# An antibody Fv against an XdhC Rossmann domain

An arginine on a loop of the target meets two tyrosines and an aspartate from the antibody's light chain in the starting model. It belongs to a site of loops and helices that combines lysines, serines, a histidine and a nonpolar patch. The target is an XdhC Rossmann domain-containing protein from unclassified Elusimicrobiota, possibly just one domain of it. All structures and outcomes here are computed, with each verdict reflecting how a structure prediction model rates the interface, and none is measured.

Target sequence: MDKKTFVVIVTRGHMLDKECLAAAMKTSAPYIGMIGSRSKVPSAYKFLNKKGLHPEKDKRVYAPIGLNTGGKSPGAIAVSVLAEILAVHHGRDGKHMRL

Starting Fv: VH: EVQLVESGGGLVQPGGSLRLSCAASGFTFSDFYMHWVRQAPGKGLEWVGAIDSSDGDTNYADSVKGRFTISADTSKNTAYLQMNSLRAEDTAVYYCARGDDYYYSDYLDYWGQGTLVTVSS VL: DIQMTQSPSSLSASVGDRVTITCRASQVIDSYLAWYQQKPGKAPKLLIYAADYLQSGVPSRFSGSGSGTDFTLTISSLQPEDFATYYCQQDYDDPWTFGQGTKVEIK

Backbone model:
């Protein structure tokens, strides 16, 4: 992975997600997103901490992935993920355009 | 067909120990969290703890932390609750439940029928 | 810990009635809430997850709503098989906590 690669981790397997996150953290990728519940993300972080990796301190890591838009359908979640990636890519905070 | 069957409940004296088993079938065990939830007679539900079947990571309610241990044997599709230093207030029906998720949310979609633990002199 | 408070503690209703049960969280939990049904002598059964998603196989007369701190379970037309105790449960933070339950009795 290089600086032009945005990593998105969206697997069903708990162990596969943890392994993918560990591998992605060893790259220069500017964005690493992982889908997960409020239970799965802390569990994945504990696993990585045992390996000496600290995703909670890595500013490239976004877990759970996506902006908090409140949408729950797969399409709405995809929008929230892509919006987050675009905001990170362009150095923006994802806040409202509203004045 | 998802099935969860608890076993190992019974009568035990205060300070004693029991190990409960939750035999699971009908799904890929390592893809899910396994939870223990208890219900004292005539009372509501209380979460006890959970294990990530894939790597053995556990979490516990404060009321049982240090006394109870959750483990899993993926080769047997079985989760265990080792209960030590039992107290009268641990008397309850103990359920195991499968933890599933939909993107960001967690929930307990299948439950066993429960096993009764009675802690009494 | 996040406390979950249900209202009412019990209610009596007739077949065909619209029944509403509320659940309040002690802090904002967004939509991280599930509803369970428990019949006497049986294990709980999942009805609703993520505040308003109906679990597969659950009749469409059940619905959930709310976000933040205030949540509602609605049974649009009560049936005889809906006699049970209903629990809400938050999955926002450890430890997971349940409401104290609402017993629905048929008049």
């Amino acid at each position: 992975m290089d600086k032009k690669t945005f990593v998105v981790i969206v697997t069903r397997g708990h162990m596969l997600d943890k392994e993918c996150l560990a591998a992605a953290m060893k790259t220069s990728a500017p964005y690493i997103g992982m889908i997960g519940s409020r239970s799965k993300v802390p569990s994945a972080y504990k696993f990585l901490n045992k390996k000496g990796l600290h995703p909670e301190k890595d500013k490239r890591v976004y877990a759970p992935i996506g902006l908090n838009t409140g949408g729950k359908s797969p399409g709405a979640i995809a929008v929230s993920v892509l919006a987050e990636i675009l905001a990170v890519h362009h150095g923006r905070d994802g806040k409202h355009m509203r004045l | 067909e998802v099935q969860l069957v608890e076993s190992g409940g019974g009568l035990v004296q205060p300070g004693g120990s029991l190990r409960l088993s939750c035999a699971a079938s009908g799904f890929t065990f390592s893809d899910f969290y396994m939870h223990w939830v208890r219900q004292a007679p005539g009372k509501g539900l209380e979460w006890v703890g959970a294990i990530d079947s894939s790597d053995g990571d556990t979490n516990y309610a404060d009321s049982v932390k240090g006394r109870f241990t959750i483990s899993a044997d993926t080769s047997k599709n079985t989760a265990y609750l080792q209960m030590n230093s039992l107290r009268a207030e641990d008397t309850a029906v103990y359920y195991c439940a499968r933890g599933d998720d939909y993107y960001y949310s967690d929930y307990l979609d299948y439950w066993g029928q429960g096993t009764l633990v009675t802690v009494s002199s | 810990d996040i406390q979950m408070t249900q209202s009412p503690s019990s209610l009596s209703a007739s077949v065909g009635d619209r029944v509403t049960i509320t659940c309040r969280a002690s802090q904002v939990i967004d939509s991280y809430l599930a509803w369970y049904q428990q019949k006497p002598g049986k294990a709980p059964k999942l009805l609703i997850y993520a505040a308003d998603y109906l679990q597969s196989g659950v009749p469409s007369r059940f619905s959930g709503s709310g976000s933040g701190t205030d949540f509602t379970l609605t049974i649009s037309s009560l049936q005889p098989e809906d006699f049970a105790t209903y629990y809400c449960q938050q999955d926002y933070d450890d430890p997971w906590t349940f409401g104290q339950g609402t017993k629905v009795e048929i008049k």

The prefixes H: and L: mark the binder's heavy and light chains, each numbered sequentially, and unprefixed residues belong to the target. Each design is made from, and compared with, the best so far, called the working design.

## 1. H:Y102R/H:Y104F/L:S31D

In CDR-H3, H:Y102 hydrogen-bonds to the K72 backbone, while H:Y104 rests against P64 and I77 and bonds to the I65 backbone. L:S31, in CDR-L1, only grazes K72.

Computed binding goes down, and the starting Fv remains the working design. L:D31 forms a salt bridge with K72, but H:R102 finds no steady partner. H:F104 spreads over more of the nonpolar patch yet lacks a hydroxyl for I65. The lost bonds to the target backbone may outweigh the new charge pair.

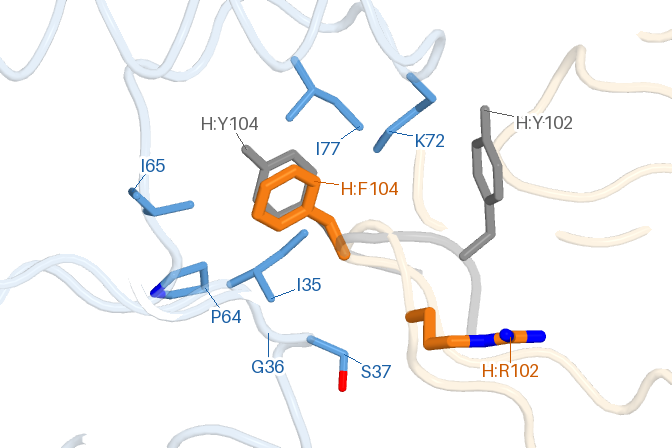
H:Y104F and H:Y102R near I35, P64, I65, K72 and I77, with old side chains gray, new ones orange and target residues blue. Throughout, dashed lines are the polar contacts of just the one model drawn; a bond that most other predictions lack is treated as absent in the text.

## 2. H:S105T/L:Y92Q

H:S105 in CDR-H3 brushes S37. L:Y92 in CDR-L3 lies against R38 and also hydrogen-bonds to it through its own backbone.

The pair is inferior by the score and is dropped. H:T105 remains marginal, and L:Q92 keeps the backbone bond but loses the side-chain packing. An aromatic ring suits arginine's flat guanidinium group and aliphatic stem, so its removal is the likelier cause.

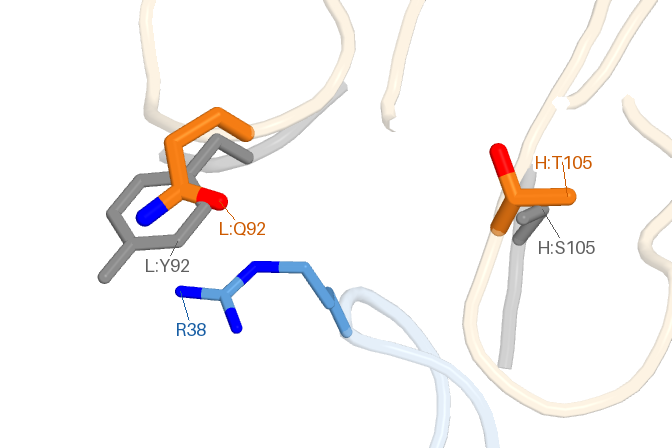
L:Y92Q and H:S105T, shown with R38.

## 3. L:D91T

This swap takes a charge out of CDR-L3, where L:D91 has only a glancing contact with R38.

It is predicted to be tolerated, with no gain to carry forward. L:T91 makes no steady contact, and H:Y103 shifts from I35 toward G70. The aspartate apparently contributes little despite the nearby arginine.

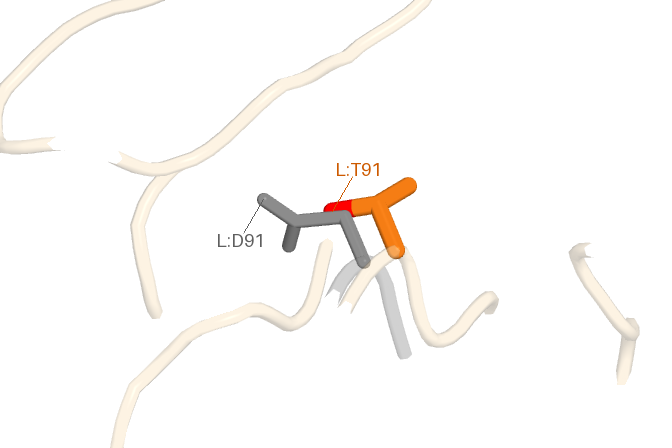
L:D91T, with no target residue close enough to be drawn.

## 4. H:S54Y/L:Y92S

H:S54 in CDR-H2 hydrogen-bonds to K18, and L:Y92 again has its ring against R38.

By the model, this design is less likely to bind, so it is set aside. H:Y54 contacts H14, M15, K18 and F47 but gives up the hydrogen bond. L:S92, like the glutamine before it, keeps only the backbone bond to R38. Either loss could be responsible.

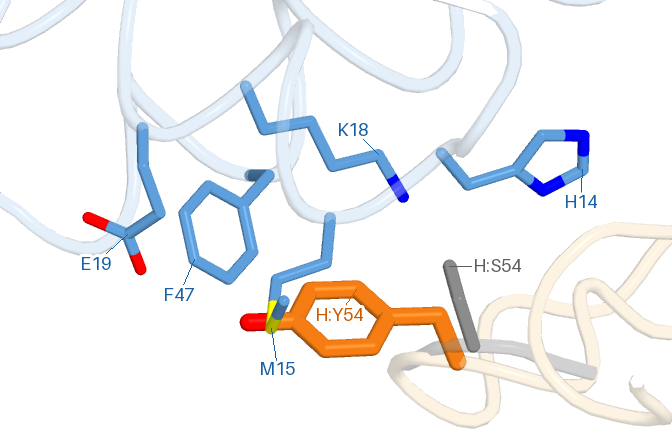
H:S54Y beside H14, M15, K18, E19 and F47.

## 5. H:Y33F/H:G99L/L:D94R

H:Y33 in CDR-H1 sits against H14, S39 and K40 and hydrogen-bonds to S43 and the S39 backbone. Neither H:G99 in CDR-H3 nor L:D94 in CDR-L3 touches the target steadily.

Computed binding goes up, and all three swaps enter the working design. H:F33 keeps the ring contacts and now packs against S43, so the hydroxyl appears dispensable. H:L99 skims S39, L:R94 hydrogen-bonds to it, and the backbones of H:Y104 and R38 form a bond. Closer fitting around S39 may explain the gain, though no single swap can be credited.

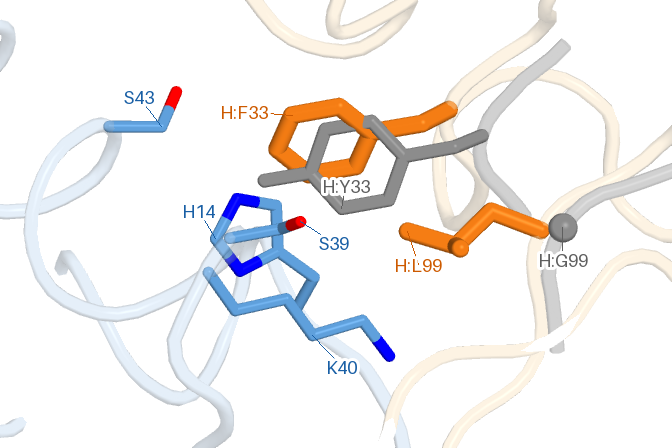
H:Y33F and H:G99L among H14, S39, K40 and S43.

## 6. H:Y103W

H:Y103 in CDR-H3 leans on I77 in the nonpolar patch, and the swap enlarges its ring.

The score is essentially unchanged, and the tyrosine stays. H:W103 reaches V10 and I35 as well as I77, but H:F33 slips off S39 and the backbone bond between H:Y104 and R38 disappears. The patch seems to accept a larger aromatic, with gains there offset elsewhere.

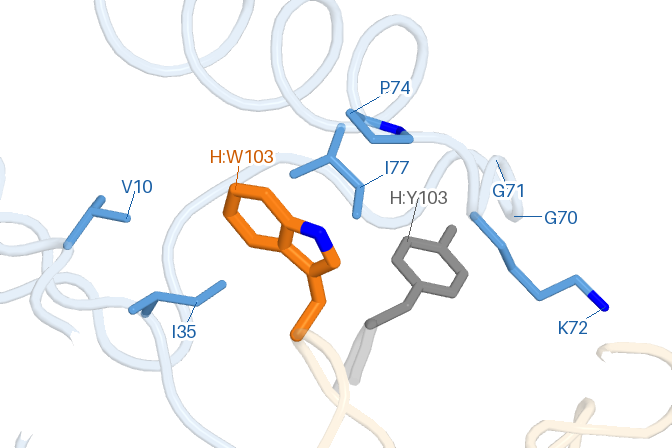
H:Y103W near V10, I35, K72, P74 and I77.

## 7. L:S31L

Leucine replaces the small CDR-L1 serine at the fringe of K72.

The model finds binding about as likely as before, and the swap is not kept. L:L31 does settle against K72, whose methylene chain can accept a nonpolar neighbor, but this contact seems to add little.

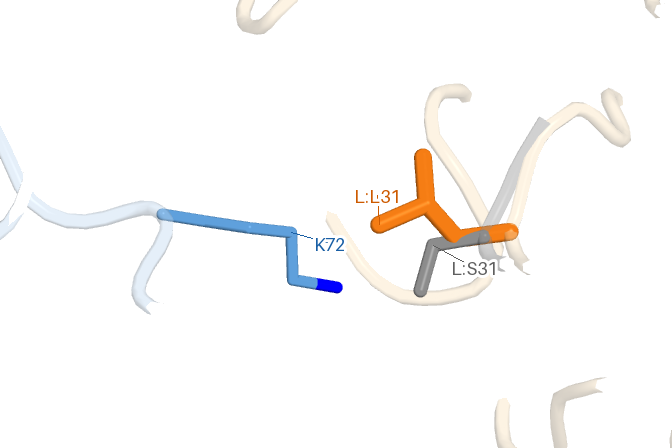
L:S31L next to K72.

## 8. H:D106E/L:D91I

H:D106 in CDR-H3 hydrogen-bonds to S37 and to both the side chain and backbone of S39. L:D91 is at the edge of R38.

Together the swaps are predicted to be damaging and are discarded. H:E106 keeps the S39 bonds but loses the one to S37, and H:D101 loses its salt bridge to K40. L:I91 has no steady partner. Since threonine was tolerated there, suspicion falls on the glutamate, which may be too long to fit both serines.

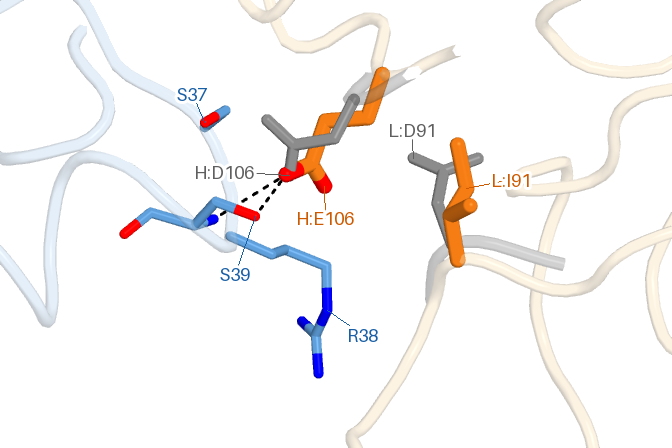
H:D106E and L:D91I with S37, R38 and S39.

## 9. H:D101L/H:Y104H

In CDR-H3, H:D101 touches S37 and forms a salt bridge with K40. H:Y104 covers P64 and bonds to the backbones of R38 and I65.

The result is inferior by the score, leaving the working design as it was. H:L101 only brushes R12 and K40. H:H104 keeps the I65 bond and trades R38 for G36, but leaves P64. A nonpolar residue facing basic ones and a smaller ring on the patch are both plausible costs.

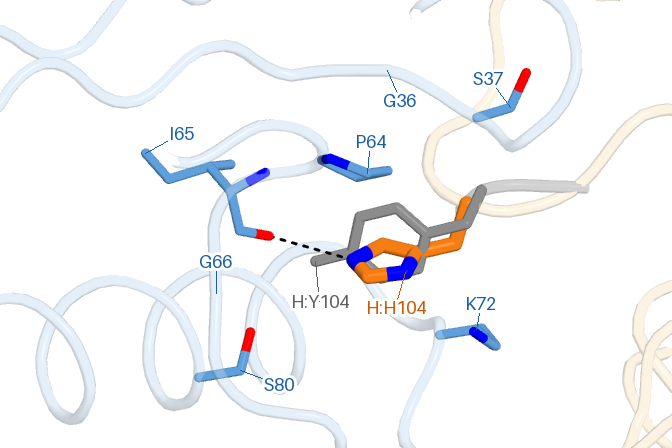
H:Y104H near G36, S37, P64, I65 and K72.

## 10. H:D101E/L:Y92M/L:R94K

Here the old residues are H:D101, paired with K40; L:Y92, lying against R38; and L:R94, bonded to S39.

Computed binding holds level, and none of the swaps is adopted. H:E101 bonds to H14 and touches K40 without a salt bridge, while L:K94 loses S39, so neither original interaction looks essential. L:M92 preserves the packing against R38 that glutamine and serine lost. This suggests that the position needs a sizable nonpolar surface, aromatic or not.

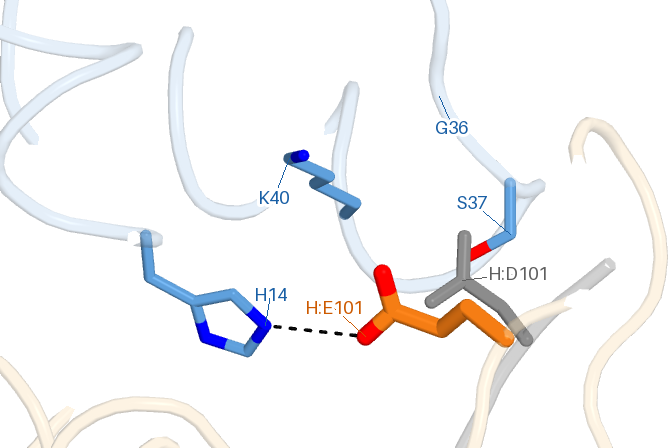
H:D101E with H14, G36, S37 and K40.

## 11. H:F33I/H:S54N/L:S31K

The H:F33 ring contacts H14, S39, K40 and S43. H:S54 touches M15 and bonds to K18, and L:S31 lies just within reach of K72.

Computed binding falls sharply, and the design is abandoned. H:I33 retains only K40, H:N54 loses the K18 bond, and L:K31 makes no steady contact, perhaps repelled by K72. The backbone bond from L:A50 to K72 also goes. Losing the broad ring is a likely contributor, though all three swaps may share the cost.

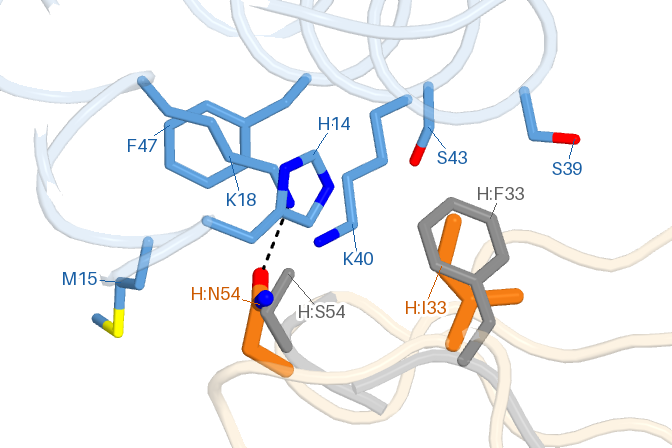
H:F33I and H:S54N around H14, M15, K18, S39, K40 and S43.

## 12. H:D52W/H:Y104M/L:W96T

H:D52 in CDR-H2 hydrogen-bonds to H14 and S43 and forms a salt bridge with K18. H:Y104 spans P64 and the backbones of R38 and I65, while L:W96 in CDR-L3 grazes S39.

This design is far less likely to bind, by the model, and is not retained. The Fv cannot be placed reliably on the target, so there are no new contacts to interpret. A bulky indole in place of a well-connected carboxylate is an obvious suspect, but two aromatic residues are removed at the same time.

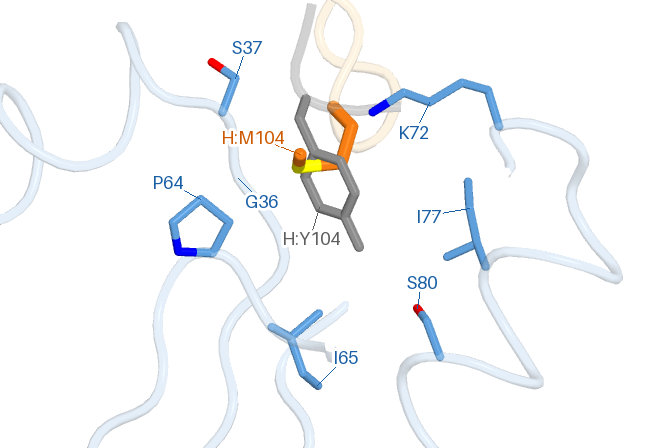
H:Y104M shown with G36, S37, P64, I65, K72 and I77.

## 13. L:Y32D

L:Y32 in CDR-L1 rests its ring against R38, and the swap puts an opposite charge beside that arginine.

The change is predicted to be damaging, so the tyrosine remains. L:D32 and the nearby L:D30 both form salt bridges to R38, while H:D101 loses its bridge to K40 and H:Y102 its bond to K72. As a lone swap, this is good evidence that the model prefers a ring here. One possible reason is that charge pairs must repay the cost of shedding water.

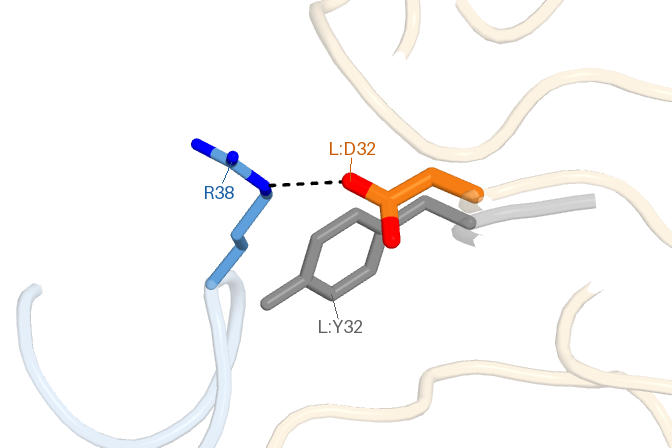
L:Y32D beside R38.

## 14. H:S105Y/L:W96F

Both old residues are marginal to the interface, with H:S105 brushing S37 and L:W96 brushing S39.

The pair is superior by the score and becomes part of the working design. H:Y105 reaches K72 and lies against it, H:Y103 gains P74, and L:F96 stays at the edge of S39. A ring along the lysine is a plausible source of the gain, although the smaller ring at L:96 could also help the loops settle.

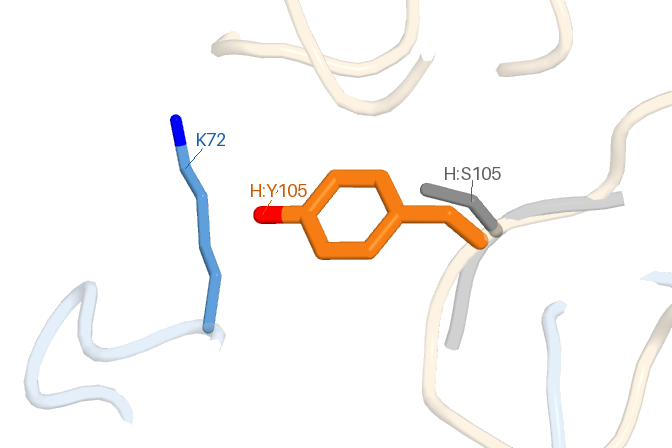
H:S105Y beside K72.

## 15. H:Y102H

In the current model, H:Y102 lies against V10, T11, R12 and I35 and bonds to the V10 backbone. Histidine offers a smaller, more polar ring.

The model registers no real difference, and the working design stands. H:H102 has no steady contact at all. The tyrosine's partners have changed between models, so its contacts may be loose and worth little.

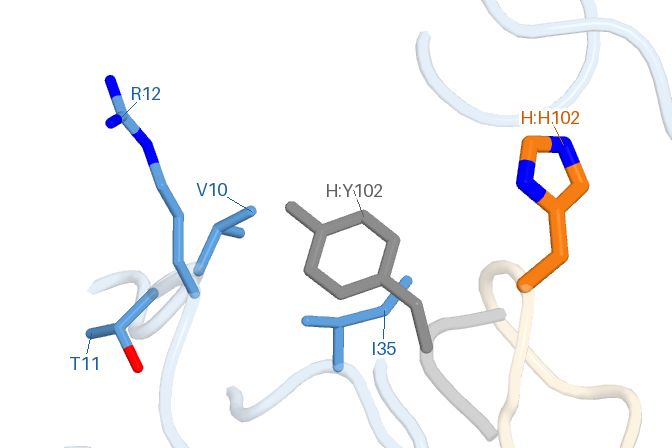
H:Y102H near V10, T11, R12 and I35.

## 16. H:D100N

H:D100 in CDR-H3 formed a salt bridge with R12 in the starting Fv but now only skims it. Asparagine keeps its shape and removes its charge.

The swap is predicted to be advantageous and joins the working design. H:N100 has no steady target contact. Elsewhere L:S31 settles against K72, while H:D31 and H:D52 lose some contact with H14. These shifts do not explain the gain, which may come from removing a poorly paired charge from an acidic loop.

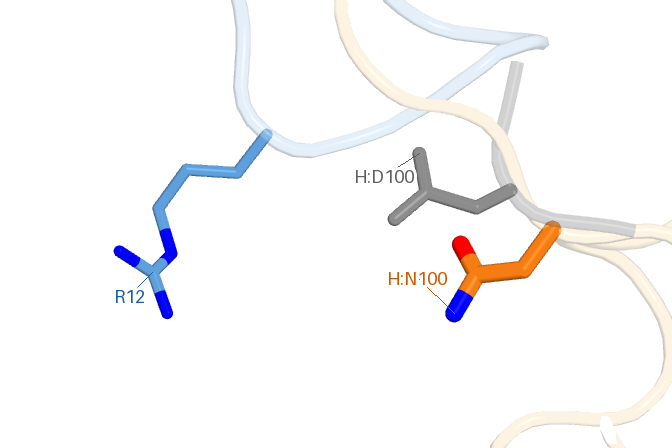
H:D100N with R12.

## 17. L:D93W

L:D93 in CDR-L3 forms a salt bridge with R38, and the swap substitutes a large neutral ring.

The change is predicted to be tolerated but is not taken up. L:W93 makes no steady contact, so the bridge is lost at no evident cost. As in design 13, charge pairing with R38 seems to count for little.

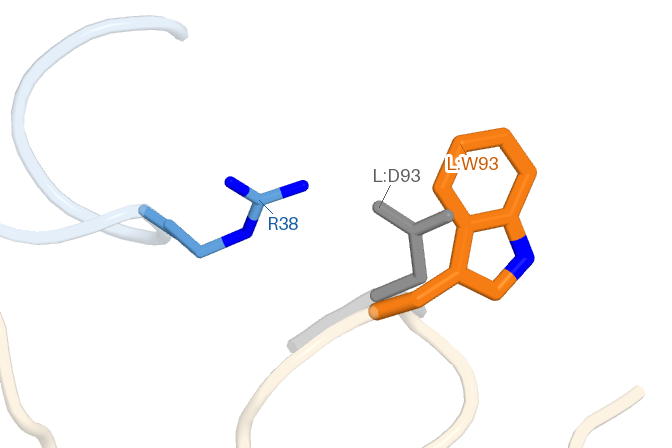
L:D93W near R38.

## 18. H:Y105S/L:P95L/L:F96W

H:Y105 lies against K72, L:P95 in CDR-L3 has no steady target contact, and L:F96 grazes S39. Two of these swaps restore starting residues.

Computed binding drops, and the working design is unchanged. H:S105 and L:L95 make no steady contact, and L:W96 remains marginal. H:Y104 also loses I77, L:S31 loses K72, and L:D93 loses its bridge to R38. This agrees with design 14, though removing the proline may itself disturb CDR-L3.

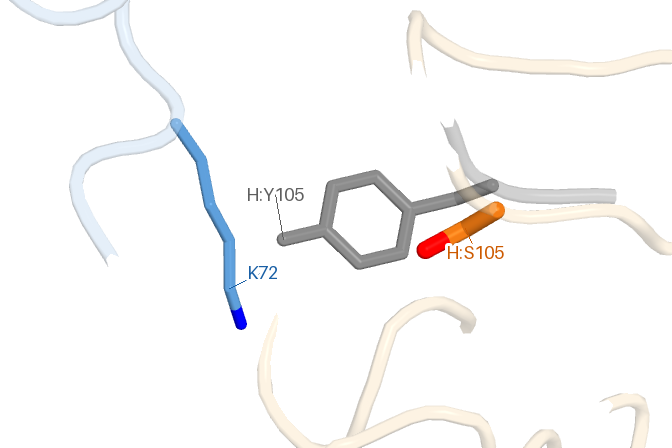
H:Y105S beside K72.

## The resulting Fv

The best overall is design 16, which carries H:Y33F/H:G99L/H:D100N/H:S105Y/L:D94R/L:W96F. It is far superior to the start by the score, and its interface is predicted with confidence.

Final Fv: VH: EVQLVESGGGLVQPGGSLRLSCAASGFTFSDFFMHWVRQAPGKGLEWVGAIDSSDGDTNYADSVKGRFTISADTSKNTAYLQMNSLRAEDTAVYYCARLNDYYYYDYLDYWGQGTLVTVSS VL: DIQMTQSPSSLSASVGDRVTITCRASQVIDSYLAWYQQKPGKAPKLLIYAADYLQSGVPSRFSGSGSGTDFTLTISSLQPEDFATYYCQQDYDRPFTFGQGTKVEIK

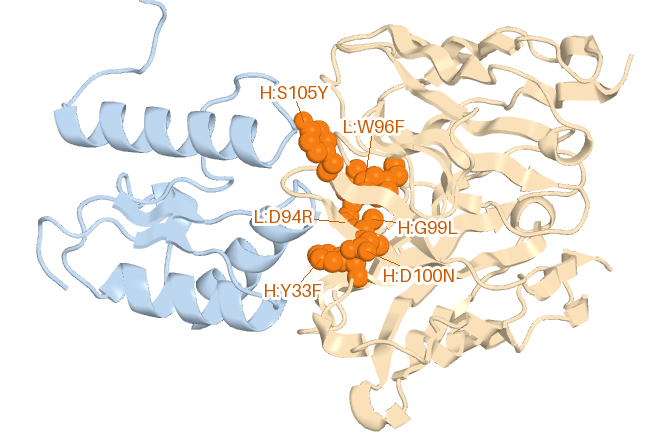
The whole final complex, with the target pale blue, the binder pale orange and side chains that differ from the start as orange spheres.

## What this target wants

The predictions favor rings against the target's long basic side chains: H:F33 across H14, S39, K40 and S43, L:Y32 against R38, and L:Y53 and H:Y105 against K72. L:92 appears to need tyrosine or a nonpolar substitute such as methionine. On the patch of I35, P64, P74 and I77, H:103 accepts tyrosine or tryptophan. Tyrosine looks best at H:104, where it combines packing with a bond to the I65 backbone, although it was only replaced alongside other swaps.

Short polar side chains carry much of the remaining modelled interface. H:D52, H:S54, H:D55 and H:D57 engage the helical residues H14, K18, S43 and K46, and H:D106 fits S37 and S39.

A basic site does not reward every acid, however. The model prefers neutral asparagine at H:100 and is indifferent to losing the aspartate at L:91 or L:93. It most clearly disfavors trading the L:32 ring for a charge. With less certainty, since these swaps came in combination, it also argues against removing the H:33 ring, enlarging H:52 or H:54, lengthening H:106, and placing small or polar side chains at L:92.